# Changing a minibinder against a multidrug transporter

The target is a multidrug transporter from Pseudomonadota.

Target sequence: MPKTVLHLFHADPSSLQTVPALAERILSAPSGELEVYLFGPAERMLADAEQAEFNSQIDALVKSGARVTTCIGIAQQIGAEAAFRSRNLALESAATAFPRFASEGASVISF

Starting binder: DEKLKKEAKERTEFYKEALKKAGFKLVSLAFKEIDGIEFVEARFSNKDGESITILQFSEDKQDKLKNDPKVLEKILESQKYINN

Backbone model:
């Protein structure tokens, strides 16, 4: 399977529940390669104490070997850069990340 | 679905900006359906022949994607030969 990128932008409950579930399924596939890219309102949920289940699911994906990347600009804006790096989240701007996804032959599913 | 069409148009502007500096331009925006799940396929390419395909599903179909692994596999398999 070629690389799949799950781009999570919206912070609605359905998106926050669906993306981690799909990520786990793709990561479990025999030939699946997965990255999750968080941007916009959804990235802010990584720093939201009220989103404990979502954050636990994201951290579990990282521990399972998925690359989880967030926008460096938003991380700096909200003062979360060091906290995100300590969780082994990658920080990369959308302007760099999306051309990289193209060079990797990825399909992007947007949420 | 008119809601999906409106959301896809707005989302496409985000990707245009994110891909602009790398020279990508929108080359197609198509509505597609696999196993009753409607989605939008936006394809961007640059001068070097690199391409990226972005899929967007309506909010009410996200639960079906989450709960039915065969549908997701079909959609991803349909993309296998599109991206370089």
């Amino acid at each position: 399977m070629p690389k799949t990128v799950l781009h999570l932008f919206h912070a609605d409950p359905s998106s926050l529940q669906t993306v981690p579930a799909l990520a786990e399924r793709i990561l479990s596939a025999p030939s699946g390669e997965l990255e999750v890219y968080l941007f916009g309102p959804a990235e802010r949920m990584l720093a939201d104490a009220e989103q404990a289940e979502f954050n636990s699911q994201i951290d579990a994906l990282v521990k399972s070997g998925a690359r989880v990347t967030t926008c460096i600009g938003i991380a700096q804006q909200i003062g979360a850069e060091a906290a995100f790096r300590s969780r082994n989240l990658a920080l990369e701007s959308a302007a760099t990340a999306f051309p990289r996804f193209a060079s990797e032959g990825a399909s992007v599913i947007s949420f | 679905d008119e809601k999906l069409k409106k959301e896809a148009k707005e989302r496409t502007e985000f990707y245009k900006e994110a891909l602009k500096k790398a020279g990508f331009k929108l080359v197609s925006l198509a509505f597609k359906e696999i196993d009753g799940i409607e989605f939008v396929e936006a394809r961007f390419s640059n001068k070097d022949g690199e391409s990226i395909t972005i899929l967007q599903f309506s909010e009410d179909k996200q639960d079906k994607l989450k709960n039915d692994p065969k549908v997701l596999e079909k959609i991803l398999e349909s993309q296998k030969y599109i991206n370089n």

Every structure and binding outcome described here comes from computational prediction, not from measurement.

## 1. L19F

For the L19F mutant, predicted binding strength shrinks. In the binder's first helix, L19 rests against target F98 and P99. Phenylalanine keeps only the F98 contact, while binder F14 loses target H7 and F98, suggesting that the larger ring disturbs the surrounding fit. The starting binder remains the baseline.

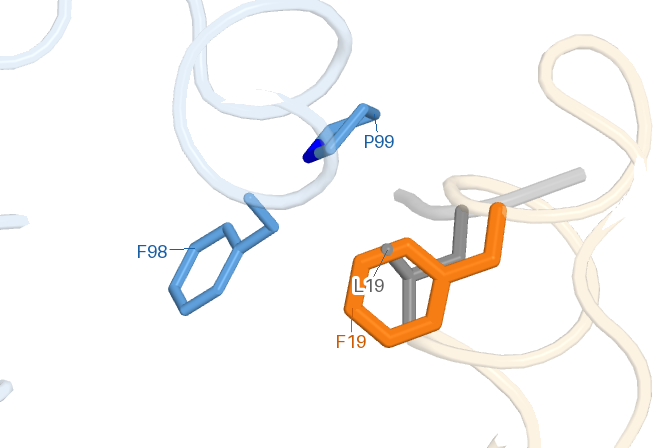
L19F beside target F98 and P99, with the old side chain gray, the new one orange and target residues blue. These views use one predicted model apiece and draw its polar contacts as dashes; some don't hold up in repeat predictions, and the text doesn't count them.

## 2. F57L

L57 replaces F57, and the prediction is enhanced binding. This position in the binder's third strand touches target I109 with either side chain. Leucine also reaches target F111 and gains a backbone hydrogen bond with target S110. The smaller residue probably lets the strand settle and extend its pairing with the target's strand. F57L joins the baseline.

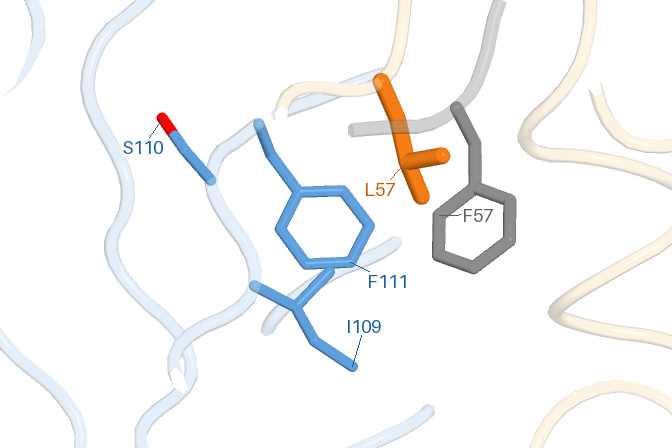
F57L with target I109, S110 and F111.

## 3. I52N

The computed effect of I52N on binding is strongly unfavorable. In the baseline, this third-strand isoleucine lies against target F98 and P99; asparagine leaves both and touches target A102. A polar amide is likely a poor substitute for a branched hydrocarbon on this hydrophobic patch. The change is dropped.

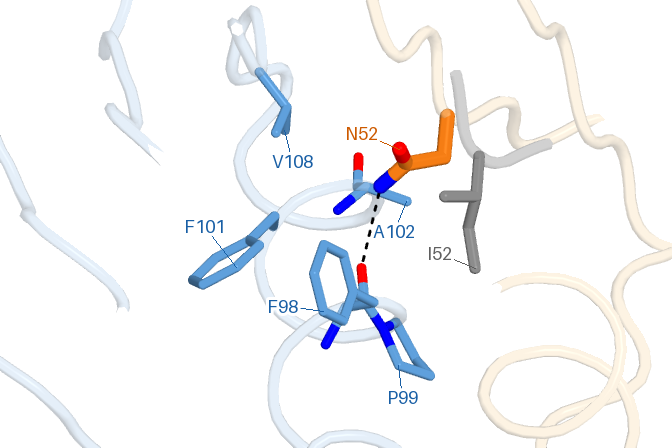
I52N with target F98, P99, F101, A102 and V108.

## 4. E59Q

With E59Q, predicted binding strength stays about the same. E59, in the binder's second helix, sits close to target D12, another negative charge. Glutamine replaces that pairing with a hydrogen bond and also touches target H10. This looks helpful, and the contacts do not explain why no gain follows. The baseline keeps E59.

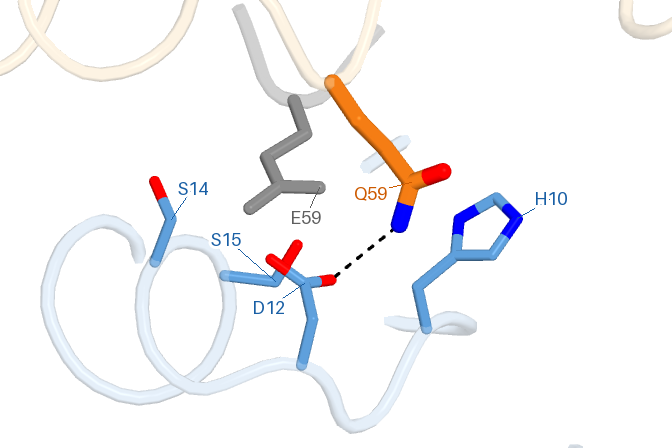
E59Q with target H10, D12, S14 and S15.

## 5. K66L

K66L is predicted to do little to binding. The second-helix lysine touches target T18 and A21, and its backbone hydrogen-bonds to target R25. Leucine preserves all of this and adds target L22. These interactions seem not to depend on the lysine's charge, and the extra contact brings no evident benefit. K66 stays.

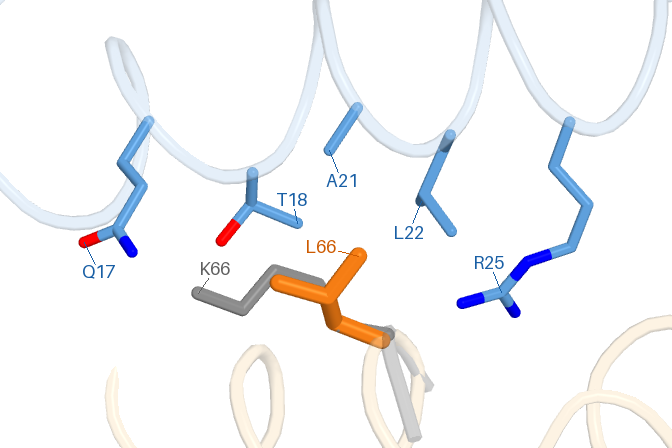
K66L with target Q17, T18, A21, L22 and R25.

## 6. E59K

For E59K, the computed verdict on binding is neutral. Lysine removes the like-charge pairing with target D12, but it touches target H10 and forms no salt bridge to D12. Negative, neutral and positive residues all fare similarly, so charge at binder position 59 appears to matter little. The baseline is unchanged.

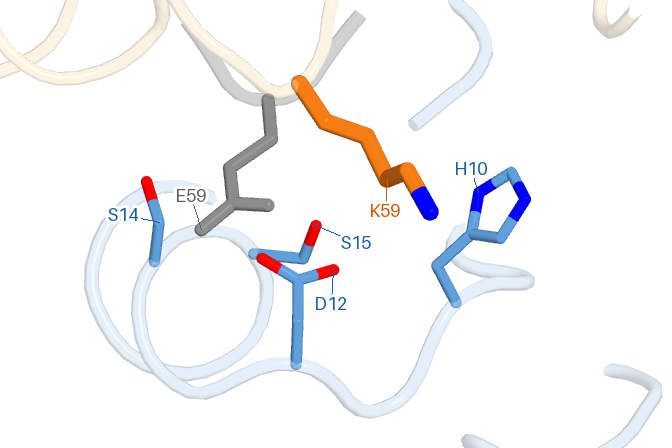
E59K with target H10, D12, S14 and S15.

## 7. I54T

For the I54T mutant, predicted binding strength shrinks sharply. On the binder's third strand, I54 spans target F98 and V108, whereas threonine reaches only V108. Binder R11 also loses a hydrogen bond to target S110. Threonine is branched like isoleucine but shorter and more polar, which probably leaves the hydrophobic patch poorly covered. I54 stays.

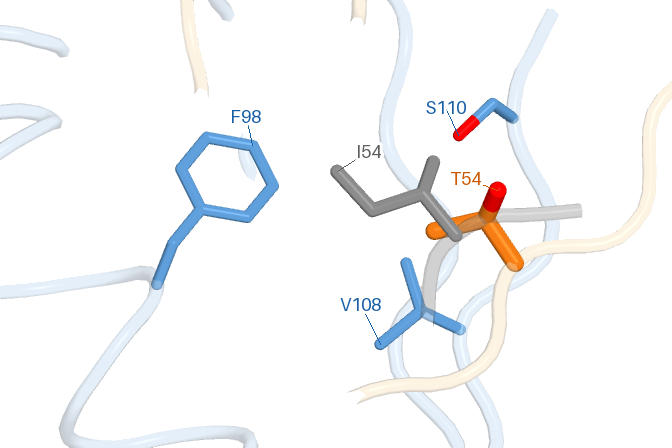
I54T with target F98, V108 and S110.

## 8. A22I

A22I is predicted to reduce binding greatly. The alanine, in the binder's first helix, touches target A95, and isoleucine extends to target F98 and P99 as well. Further along that helix, however, R11 loses its contact with target F9 and a hydrogen bond to target S110, and Y15 loses target F39. The added bulk may unseat the helix, so a local gain in contact can mislead. The change is dropped.

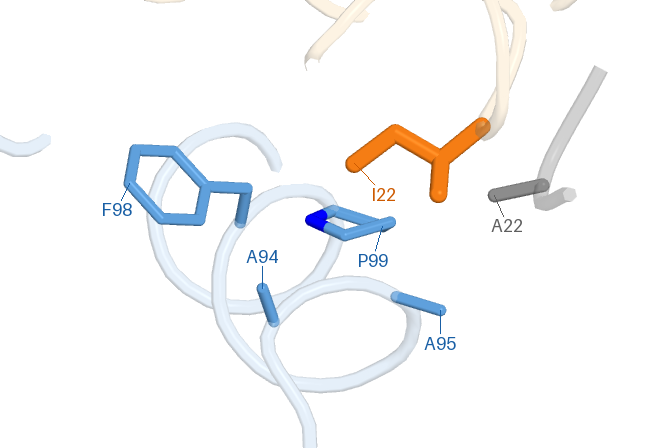
A22I with target A94, A95, F98 and P99.

## 9. F14Q

The modelled effect of F14Q on binding is strongly unfavorable. Both residues touch target F9 from the binder's first helix. Binder Y15 loses target F39, but that also happens in the neutral mutants, so the contacts alone do not explain the drop. A polar amide may simply be a poor partner for the target's aromatic ring. F14 stays.

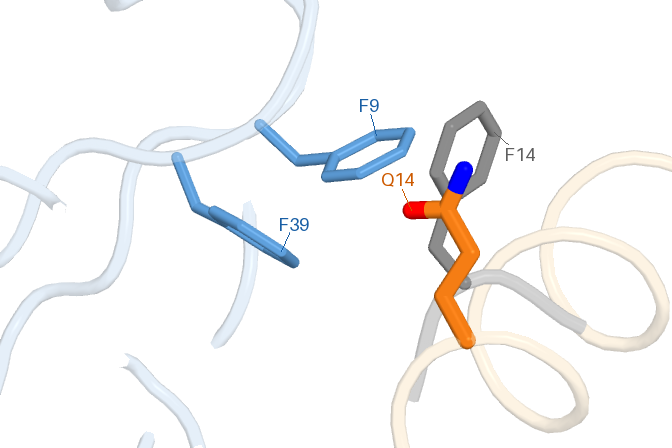
F14Q with target F9 and F39.

## 10. F14M

With F14M, predicted binding strength persists at about the baseline level. Methionine holds the contact with target F9 and adds target F39. It resembles glutamine in length but is nonpolar, so the comparison suggests that binder position 14 needs hydrophobic character more than a ring. With no clear gain, the baseline keeps F14.

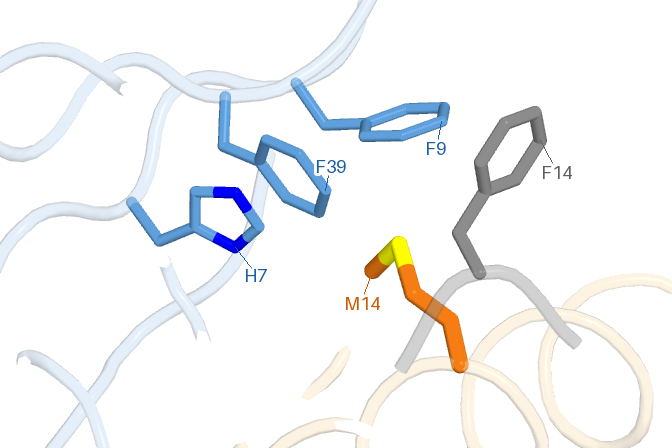
F14M with target H7, F9 and F39.

## 11. L72R

The prediction for L72R is reduced binding. L72, in the binder's third helix, rests on target I26. Arginine lies against target L22 and R25 instead, bringing two positive charges together. Repulsion and the lost hydrophobic contact could both contribute. The change is dropped.

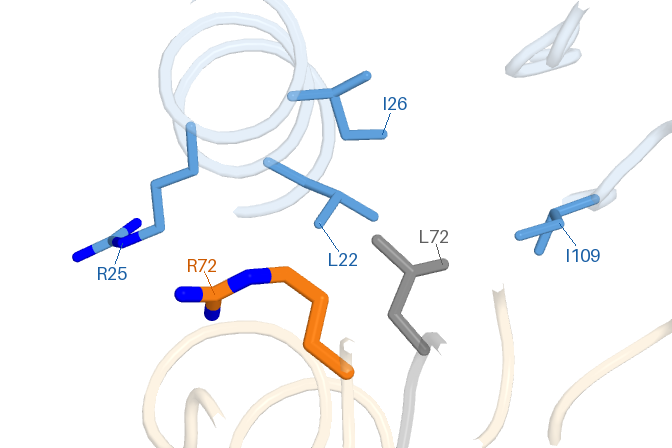
L72R with target L22, R25, I26 and I109.

## 12. E7V

For E7V, the computed verdict on binding is favorable. The first-helix glutamate only grazes target H10, while valine sits against it. Nearby, binder R11 gains a hydrogen bond to that histidine and a contact with target F111. A compact nonpolar side chain may help seat this part of the helix against the target loop. The baseline becomes E7V+F57L.

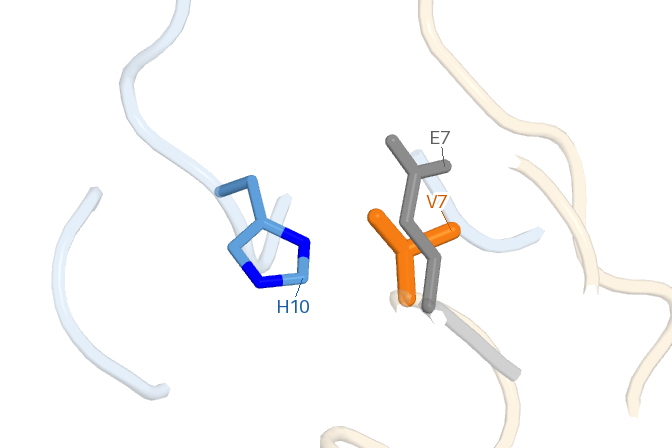
E7V with target H10.

## 13. Q62N

For the Q62N mutant, predicted binding strength grows. In the binder's second helix, Q62 hydrogen-bonds to target S15 and T18 and touches target S14 and F111. Asparagine bonds to target S14 and S15 and rests against T18. Binder L55 and L76 both gain contact with target I109, although some contacts elsewhere are lost. The shorter amide plausibly fits the neighboring serines better. The baseline becomes E7V+F57L+Q62N.

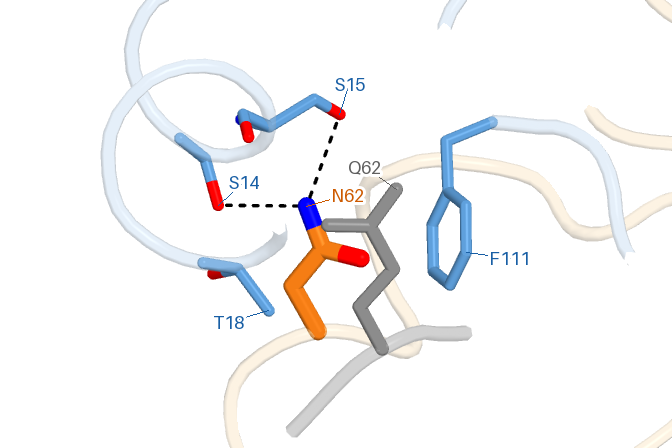
Q62N with target S14, S15, T18 and F111.

## 14. L65E

L65E is predicted to reduce binding severely. The second-helix leucine touches target F111, and its backbone hydrogen-bonds to target R25. Glutamate makes no lasting target contact, and the binder shifts position, with its V7, E10 and R11 all losing interactions with target H10. The cost of burying a charge beside an aromatic ring is a likely cause. L65 stays.

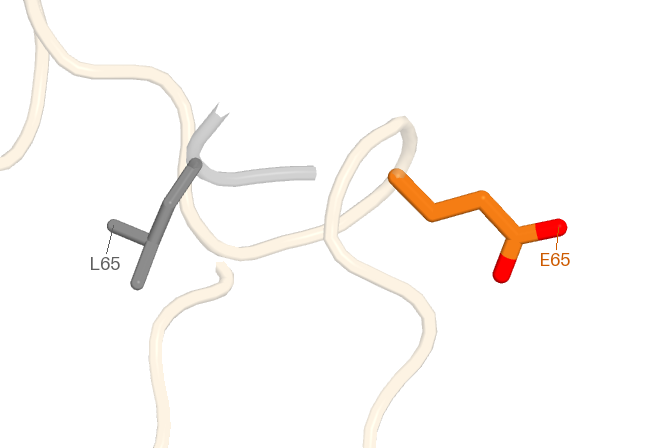
L65E with the old binder laid onto the new pose and no target residue near enough to draw.

## 15. F24L

The computed effect of F24L on binding is unfavorable. Either residue touches target P99 from the loop after the binder's first helix. Binder I52, however, loses P99 and gains target F101 and V108. The ring may support the packing around it, though the direct contact does not explain the loss. The baseline keeps F24.

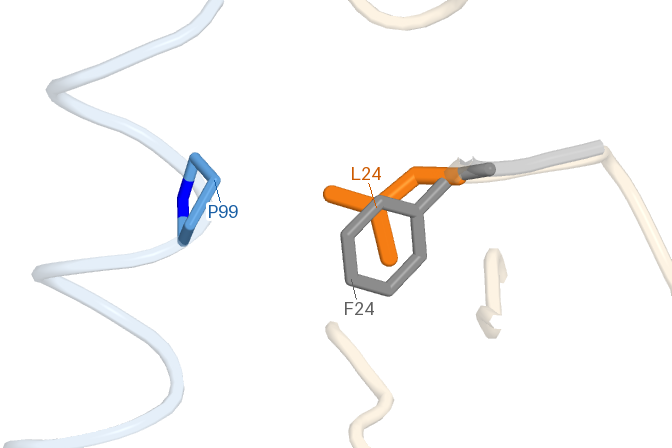
F24L with target P99.

## 16. L76W

With L76W, predicted binding strength holds roughly steady. The third-helix leucine touches target T4 and I109. Tryptophan instead reaches target M1 and P2 and hydrogen-bonds to T4, while binder L55 and L57 lose target I109. The gains and losses may cancel, and the change is not carried forward.

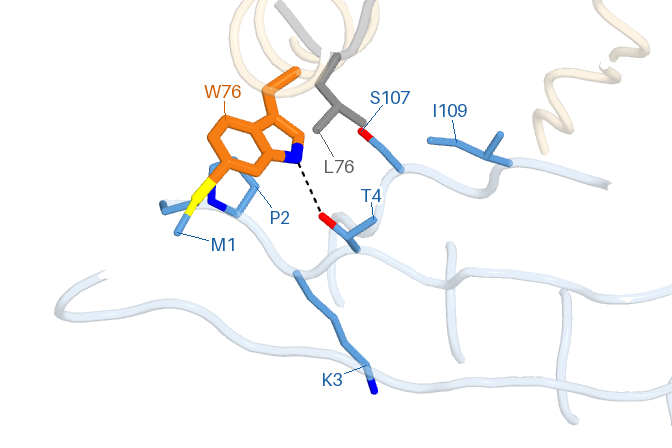
L76W with target M1, P2, K3, T4, S107 and I109.

## The resulting design and what the predictions favor

The best design is E7V+F57L+Q62N. It is predicted to bind far better than the starting binder, and its interface is modelled with confidence.

Final sequence: DEKLKKVAKERTEFYKEALKKAGFKLVSLAFKEIDGIEFVEARFSNKDGESITILQLSEDKNDKLKNDPKVLEKILESQKYINN

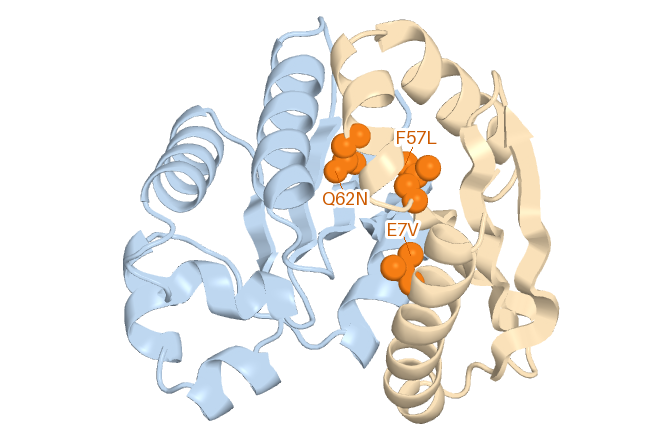
The final complex, with the target pale blue, the binder pale orange and the side chains of E7V+F57L+Q62N as orange spheres.

The predictions favor a binder that pairs a strand with target V108 to S110, here through the backbones of L55 and L57, and surrounds that pairing with well-fitted hydrophobic side chains. Binder L19, F24, I52 and I54 cover the patch around target F98 and P99, while binder L57 and L65 meet target F111. Facing target F9, binder position 14 accepts either phenylalanine or methionine, and at position 7 valine suits target H10 better than glutamate does.

Polar groups are favored where they have partners, as with the short amide of binder N62 beside target S14 and S15. Binder R11 hydrogen-bonds to target H10 and S110, and binder Y15 to target H7 and S110, though neither is tested by a change of its own. Binder positions 59, 66 and 76 tolerate the replacements tried.

The predictions argue against polar or charged replacements at binder positions 14, 52, 54 and 65, and against a positive charge at position 72, near target R25. Size matters too: extra bulk at binder positions 19 and 22 is disfavored, as is trimming F24 to leucine.